# Designing an antibody Fv against holo-[acyl-carrier-protein] synthase

This mostly helical site on holo-[acyl-carrier-protein] synthase from Betaproteobacteria mixes leucine and aromatic side chains with arginines and a lysine. A binder faces the problem of covering greasy surface right beside charges that are costly to pull away from water.

Target sequence: MIFGIGIDLLDLERIERLHQKYGERFERHVLTREEMSQYHSIVRKTHYLATRFSGKEAISKALGAGLRSPVTLHSISIISNEVGKPVLFFDSKLQDYLDARHVTGVFVSFSHEGSLLSSYALAERDQVR

Starting design: VH: QVQLQESGPGLVKPSETLSLTCTVSGFSVSRYDWHWVRQAPGKGLEWLGVIAISGFTVYNTPFTSRLTISVDTSKNQFSLKLSSVTAADTAVYYCAREDDDAFGHWGQGTLVTVSS VL: EIVLTQSPDFQSVTPKEKVTITCRASQSVSNYLHWYQQKPDQSPKLLIKHASTLQSGIPSRFSGSGSGTDFTLTINSLEAEDAATYYCQQDRKDPDTFGQGTKLEIK

Computed backbone of the complex, before any changes:
Amino acid sequence: MIFGIGIDLLDLERIERLHQKYGERFERHVLTREEMSQYHSIVRKTHYLATRFSGKEAISKALGAGLRSPVTLHSISIISNEVGKPVLFFDSKLQDYLDARHVTGVFVSFSHEGSLLSSYALAERDQVR
Amino acid sequence: QVQLQESGPGLVKPSETLSLTCTVSGFSVSRYDWHWVRQAPGKGLEWLGVIAISGFTVYNTPFTSRLTISVDTSKNQFSLKLSSVTAADTAVYYCAREDDDAFGHWGQGTLVTVSS
Amino acid sequence: EIVLTQSPDFQSVTPKEKVTITCRASQSVSNYLHWYQQKPDQSPKLLIKHASTLQSGIPSRFSGSGSGTDFTLTINSLEAEDAATYYCQQDRKDPDTFGQGTKLEIK
Repeated sequence: MIFGIGIDLLDLERIERLHQKYGERFERHVLTREEMSQYHSIVRKTHYLATRFSGKEAISKALGAGLRSPVTLHSISIISNEVGKPVLFFDSKLQDYLDARHVTGVFVSFSHEGSLLSSYALAERDQVR
Repeated sequence: QVQLQESGPGLVKPSETLSLTCTVSGFSVSRYDWHWVRQAPGKGLEWLGVIAISGFTVYNTPFTSRLTISVDTSKNQFSLKLSSVTAADTAVYYCAREDDDAFGHWGQGTLVTVSS
Repeated sequence: EIVLTQSPDFQSVTPKEKVTITCRASQSVSNYLHWYQQKPDQSPKLLIKHASTLQSGIPSRFSGSGSGTDFTLTINSLEAEDAATYYCQQDRKDPDTFGQGTKLEIK
């Protein structure tokens, strides 16, 4: 059963300008500690930052909350697995929030054309009887 | 058409907090980077700081301990608070939108005088 | 911090003359250099973006050139309405900085 959906459109150049100008301060704003560990080995750094920011925006919309506690840039980690597929992790506060709302799965997908990135998120829930 | 309008008290006492709001119409405040710039009487322009996507903020070095820039998406506004003001903070304060690196849209400016 | 130094600080000019204002950066800003016009009691107005890109609605008598550290704003045939203070601004490196301004007066 669908709990919610969210989409986000982002111009990669906006992220590139922020990253070029502000460097590590911007990285720390967007990325969790876990994402930062993976980030050190990433070649396409602007793309990594953009997908993490835009993906978390889309997730926040799918959850119906927007980016405010407990749904924050730092409560959600989007980690690429061994084949490059995104896998989501949540801190304990956000996991409790999802459990209280019977959200059983959250998924993201990305597409881009030129400088535009589209991020899509879907949240599933159990049907409560 | 994008329009920016500063609002707030024109007179602030020394040591108090200067508080200004920029009301944005014509575009969503969440889609752009928003700046504060000030100009002391008879002086040049001084960049204060920026608020970008999801609350990312950068403040000019002299202001890092006193300046807070924030956004309220429900009101389509962004705000400036400058604490512990002195007469040196007397200026016209402008809000501005960044358009491809430059300040393409400006508010009309508001004079804030710091005086006893 | 990147310091922008404009020349001249002040110039009194006759209508129809060509006016040149320079901006020198203490470090390279590539083409991240922008020009603004500010008339008395008005907000600044963007004229030129990225050293040379004329903004929509700005008269073609205005032009910009340069890259790196040396930049020029040119007004090819000055009009009375061009009496104003002109500022350069860089956004290549944090913090954003402005030049000290060049005041043009009509004689």

Every structure and outcome here is computed, and none has been checked by experiment. Binder residues carry HC (heavy chain) or LC (light chain), and unprefixed residues belong to the target. Numbering is sequential along each chain and follows no antibody scheme.

At the start, HC Ala52, HC Ile53, HC Phe56 and HC Val58 in CDR-H2 cover a patch that includes Leu18, Tyr22, Phe26 and Phe53. Binder aspartates pair with Arg14, Arg17, Lys21 and Arg25. Each round modifies the best design so far and is judged against it.

## Round 1: HC Ser54 to Ala, LC Asp94 to Ser

This pair is predicted to bind more tightly, and both changes are kept. HC Ala54 stays against Phe53, losing the serine's hydrogen bond to Glu57 and gaining a backbone hydrogen bond to His29. In CDR-L3, LC Ser94 still rests on Tyr22 but gives up the salt bridge to Arg25. A nonpolar side chain may suit Phe53 better, though either change could be responsible.

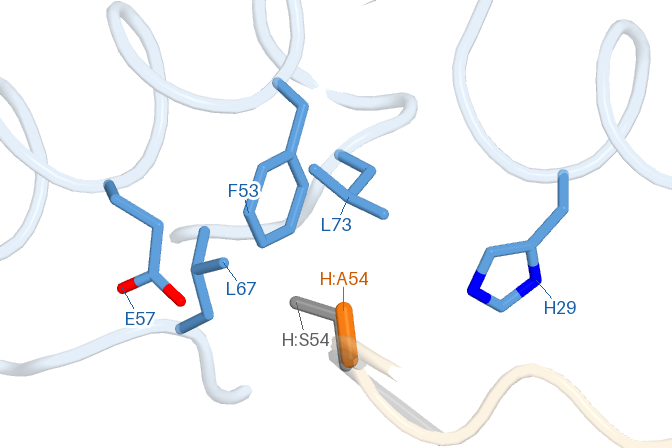
HC Ser54 to Ala near His29, Phe53 and Glu57, with the old side chain gray, the new one orange and target residues blue. In every panel, a dashed line is a polar contact in that particular model; some don't hold up in repeat predictions, and the text doesn't count them.

## Round 2: HC Ala52 to Gly, HC Gly55 to Ser

The result is a predicted loss, so neither change stays. HC Ala52 lies against Leu18, whereas glycine makes no lasting contact. HC residue 55 only grazes His29 in either form. Removing a methyl group from the hydrophobic patch is a plausible cost.

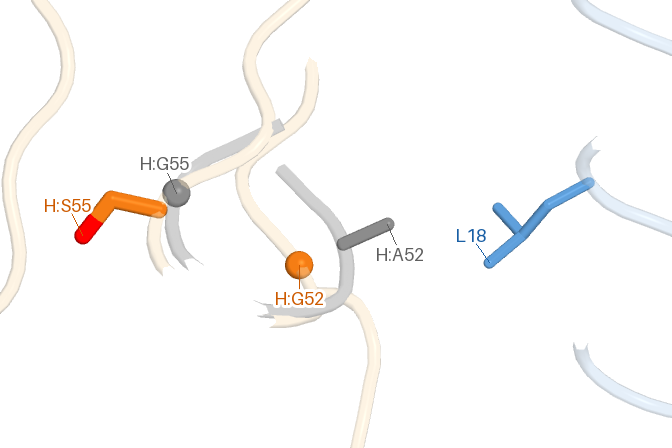
HC Ala52 to Gly and HC Gly55 to Ser, with Leu18.

## Round 3: HC Ser30 to Trp, HC Phe56 to Trp

The variant is predicted to bind more weakly and is dropped. In CDR-H1, HC Trp30 trades a backbone hydrogen bond to Arg14 for packing against Glu57. HC Trp56 keeps Tyr22, Phe26 and His29 but loses Arg25. HC Asp100 gains a salt bridge to Arg17, while HC Ala52 leaves Leu18 and HC Ala54 loses its bond to His29. The larger rings may displace CDR-H2.

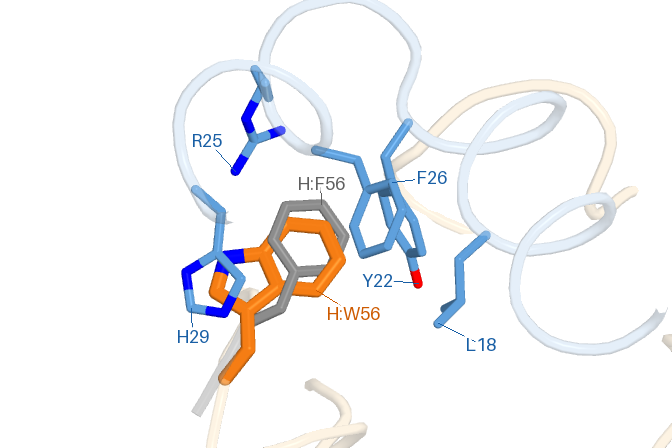
HC Phe56 to Trp among Tyr22, Arg25, Phe26 and His29.

## Round 4: HC Val50 to Leu, LC Asp91 to Trp

Together these give a predicted loss and are set aside. HC Leu50 settles against Tyr22, which valine hardly reaches, and HC Ile53 picks up Ile15. LC Trp91 lies against Lys21 in place of a salt bridge. The added packing does not pay, perhaps because one or both positions tolerate bulk poorly.

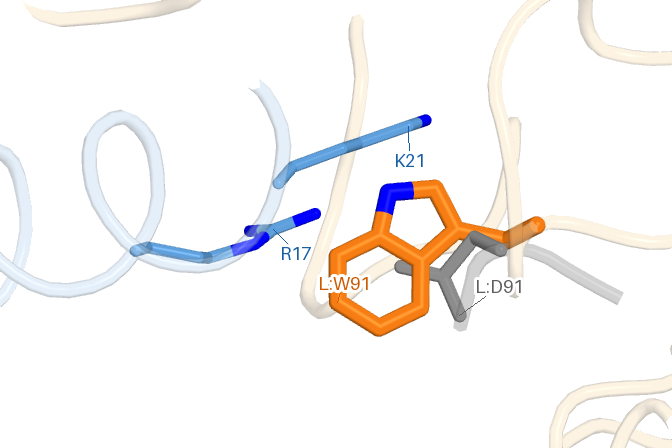
LC Asp91 to Trp beside Arg17 and Lys21.

## Round 5: HC Ser30 to Gly, HC Asp101 to Glu

Predicted binding is about the same, and the best design so far stands. HC Gly30 loses the backbone hydrogen bond to Arg14. In CDR-H3, the longer HC Glu101 lies along Arg17, which the aspartate only brushes at this stage. The effects may be small or may cancel.

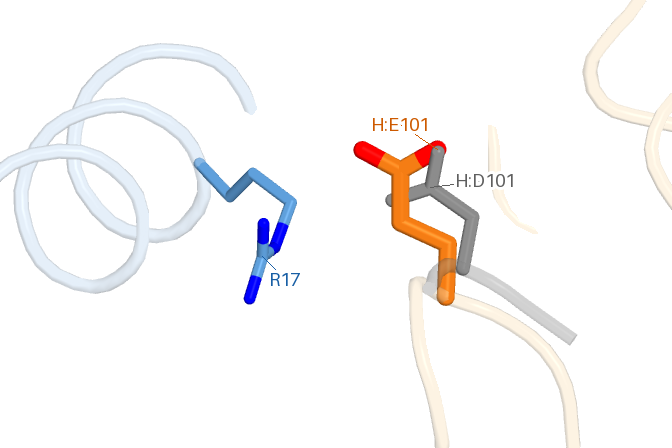
HC Asp101 to Glu beside Arg17.

## Round 6: HC Tyr32 to Thr, HC Phe56 to Ile

A large predicted loss follows, and both changes are discarded. Beforehand, HC Tyr32 makes a backbone hydrogen bond to Arg14, and HC Phe56 touches Tyr22, Arg25, Phe26 and His29. The variant cannot be placed reliably on the target, so its contacts are unknown. A branched isoleucine may be a poor substitute for a flat ring among aromatics, but its effect is not isolated.

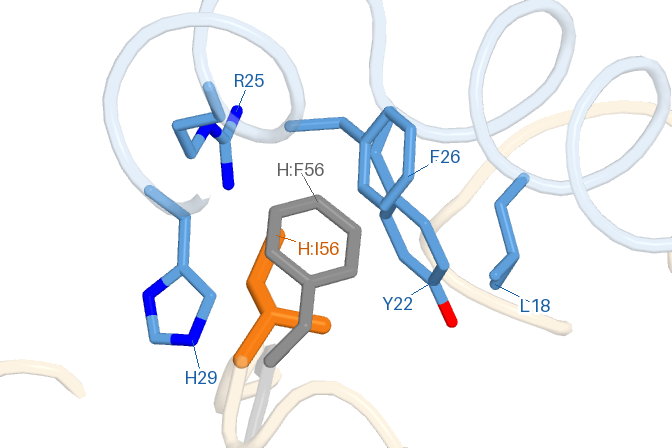
HC Phe56 to Ile with Tyr22, Arg25, Phe26 and His29.

## Round 7: HC Ala54 to Leu, HC Asp101 to Asn

The prediction hardly moves, and neither change is adopted. HC Leu54 keeps the alanine's contacts with His29 and Phe53 and adds Glu57 and Leu67, but HC Ile53 loses Phe26. HC residue 101 remains marginal at Arg17. Leucine appears to fit, possibly at its neighbour's expense.

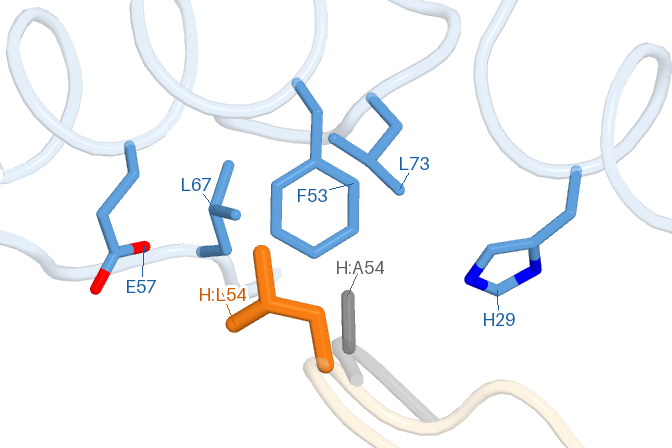
HC Ala54 to Leu near His29, Phe53, Glu57 and Leu67.

## Round 8: HC Asp33 to Asn, HC Trp34 to Asn

This variant is predicted to bind about as tightly and is not retained. HC Asn33 loses the salt bridge to Arg14 and just skims Leu18, while HC Tyr32 loses its backbone hydrogen bond to Arg14. HC residue 34 has no stable target contact either way. These polar links to Arg14 therefore seem dispensable.

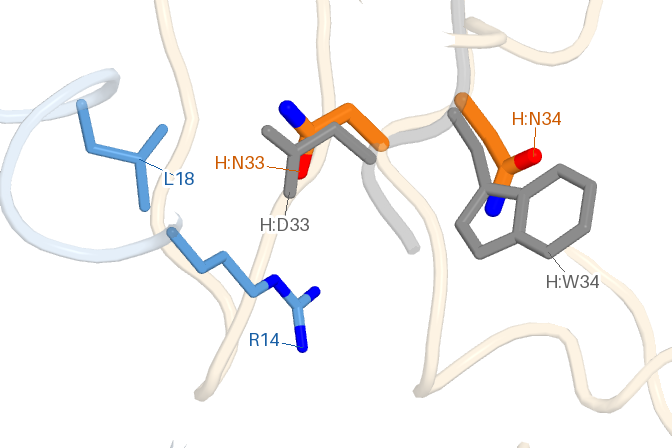
HC Asp33 to Asn and HC Trp34 to Asn, with Arg14 and Leu18.

## Round 9: HC Arg31 to Ser, LC Asp91 to Ser

The two serines bring a predicted gain and are carried forward. HC residue 31 scarcely meets Arg14 before or after. LC Ser91 gives up the salt bridge to Lys21 for a faint contact. These contacts do not explain the gain, although removing a positive charge near Arg14 could ease repulsion.

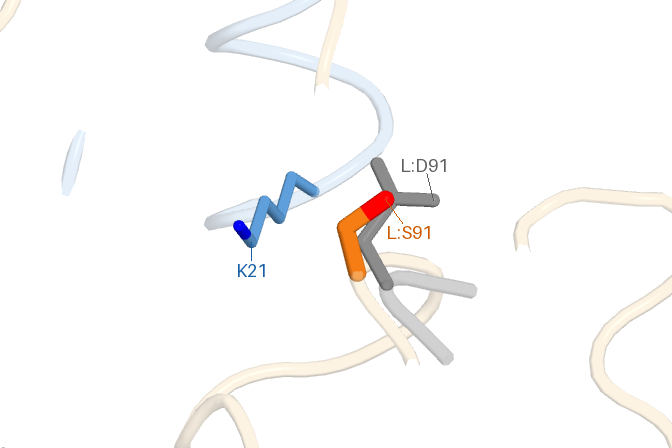
LC Asp91 to Ser beside Lys21.

## Round 10: HC Ser31 to Arg, HC Ile53 to Pro

The design is predicted to bind far more weakly and is rejected. HC Ile53 spans Arg14, Leu18, Phe26 and Phe53, and proline retains only Arg14. HC Arg31, like the serine, hardly reaches Arg14.

HC Ala52 also loses Leu18, and backbone hydrogen bonds from HC Tyr32 to Arg14 and HC Phe56 to His29 disappear. A salt bridge from HC Asp33 to Arg17 and packing of HC Val50 against Tyr22 do not compensate. Proline probably both uncovers the patch and distorts the loop, and the restored arginine may add to the cost.

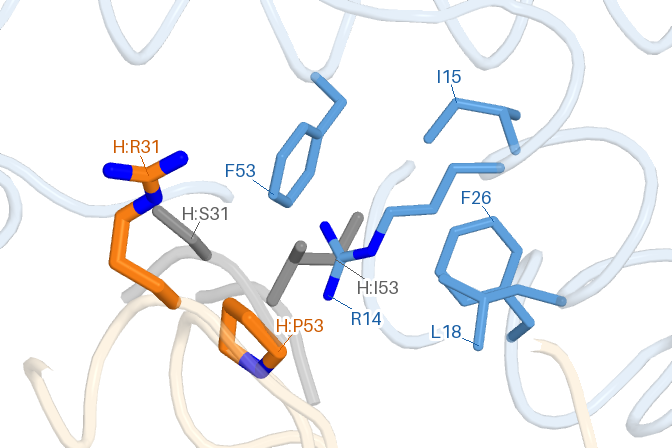
HC Ile53 to Pro and HC Ser31 to Arg, with Arg14, Leu18, Phe26 and Phe53.

## Round 11: HC Ile53 to Asn, HC Val58 to Leu

The predicted loss is large, and the pair is dropped. HC Ile53 starts in the hydrophobic patch and HC Val58 against Tyr22, but the variant yields no trustworthy binding geometry. A polar amide would plausibly sit badly among Leu18, Phe26 and Phe53, though HC Leu58 may contribute.

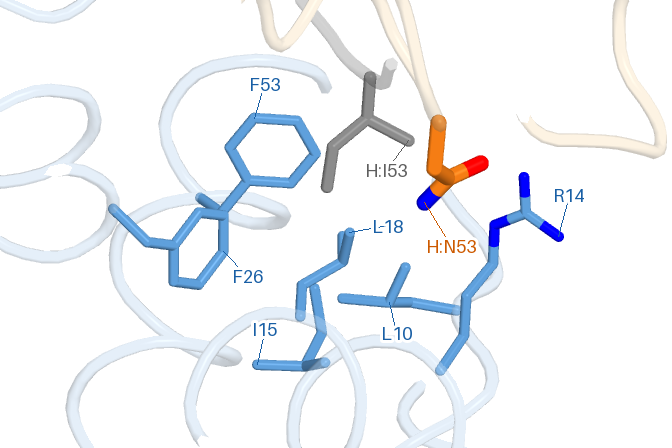
HC Ile53 to Asn among Arg14, Leu18, Phe26 and Phe53.

## Round 12: HC Thr57 to Glu, LC Ser91 to Glu

With both glutamates the Fv is predicted to bind more weakly, so neither stays. Old and new side chains alike make only glancing contact, HC residue 57 with Arg25 and LC residue 91 with Lys21. HC Asp101 gains a salt bridge to Arg17. The contacts leave the loss unexplained, but neither new charge pairs with its basic neighbour.

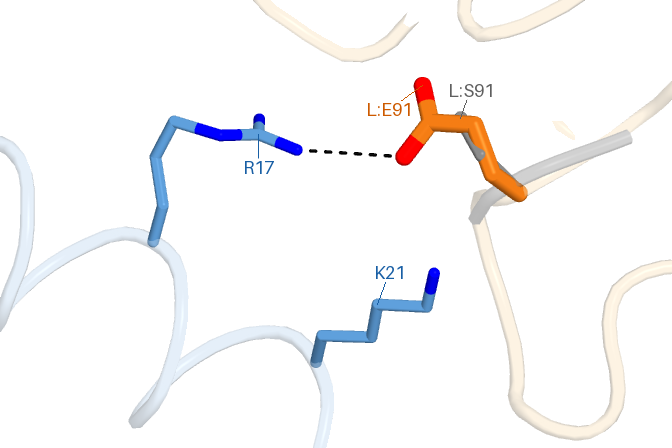
LC Ser91 to Glu beside Arg17 and Lys21.

## Round 13: HC Asp33 to Asn, HC Gly55 to Asp

This combination is a predicted gain and becomes the best design so far. HC Asn33 exchanges the Arg14 salt bridge for light contact with Arg14 and Leu18, and HC Tyr32 again loses its backbone hydrogen bond. HC Asp55, like the glycine, only grazes His29.

No new contact accounts for the gain. HC Asn33 also appears in the neutral pair of round 8, which hints at a role for HC Asp55, but HC Asn34 could have masked a benefit there.

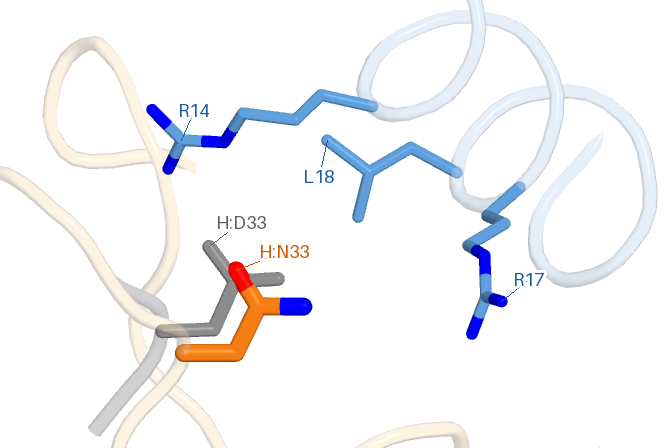
HC Asp33 to Asn near Arg14, Arg17 and Leu18.

## Round 14: HC Ser30 to Glu, HC Val50 to Trp

The outcome is a large predicted loss, and neither change is kept. HC residue 30 stays at the fringe of Arg14. Where valine only brushes Tyr22, HC Trp50 presses against Leu18 and Tyr22 and hydrogen bonds to the latter. HC Asn33 gains a hydrogen bond to Arg14. The added contacts do not explain the loss, but as in round 4, bulk at HC residue 50 may strain the fit.

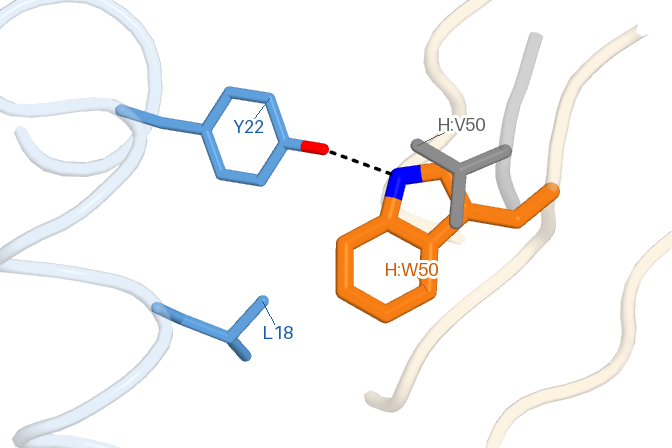
HC Val50 to Trp with Leu18 and Tyr22.

## The final design

The best design overall comes from round 13 and is predicted to bind far more tightly than the start. It carries HC Arg31 to Ser, HC Asp33 to Asn, HC Ser54 to Ala, HC Gly55 to Asp, LC Asp91 to Ser and LC Asp94 to Ser, and its interface is modelled with confidence.

Final sequence: VH: QVQLQESGPGLVKPSETLSLTCTVSGFSVSSYNWHWVRQAPGKGLEWLGVIAIADFTVYNTPFTSRLTISVDTSKNQFSLKLSSVTAADTAVYYCAREDDDAFGHWGQGTLVTVSS VL: EIVLTQSPDFQSVTPKEKVTITCRASQSVSNYLHWYQQKPDQSPKLLIKHASTLQSGIPSRFSGSGSGTDFTLTINSLEAEDAATYYCQQSRKSPDTFGQGTKLEIK

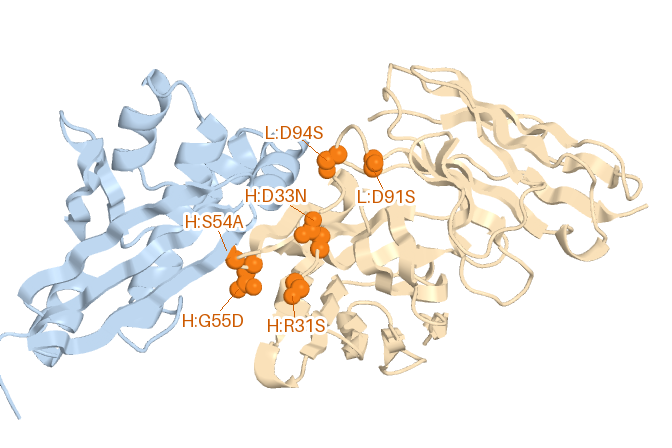
The whole final complex, with the target pale blue, the binder pale orange and side chains that differ from the start as orange spheres.

## What this target wants

The predictions favor a hydrophobic CDR-H2 core. HC Ala52 sets a methyl on Leu18, branched HC Ile53 covers Arg14, Leu18 and Phe53, and HC Val58 meets Tyr22. Nonpolar HC Ala54 touches Phe53 and makes a backbone hydrogen bond to His29. Aromatic HC Phe56 spans Leu18, Tyr22, Arg25, Phe26 and His29.

At the rim, the favored design pairs HC Asp100 and HC Asp101 with Arg17, and LC Asp96 with Lys21. Small polar residues fill in, with LC Ser91 making a backbone hydrogen bond to Lys21 and LC Ser94 resting on Tyr22. Salt bridges to Arg14 and Arg25 appear optional.

Because the changes come in pairs, advice on single positions is inferred. The predictions argue against glycine at HC 52, proline or asparagine at HC 53, isoleucine or tryptophan at HC 56, arginine at HC 31, and larger side chains at HC 50 or LC 91. Extra contacts or negative charge alone do not reliably improve predicted binding.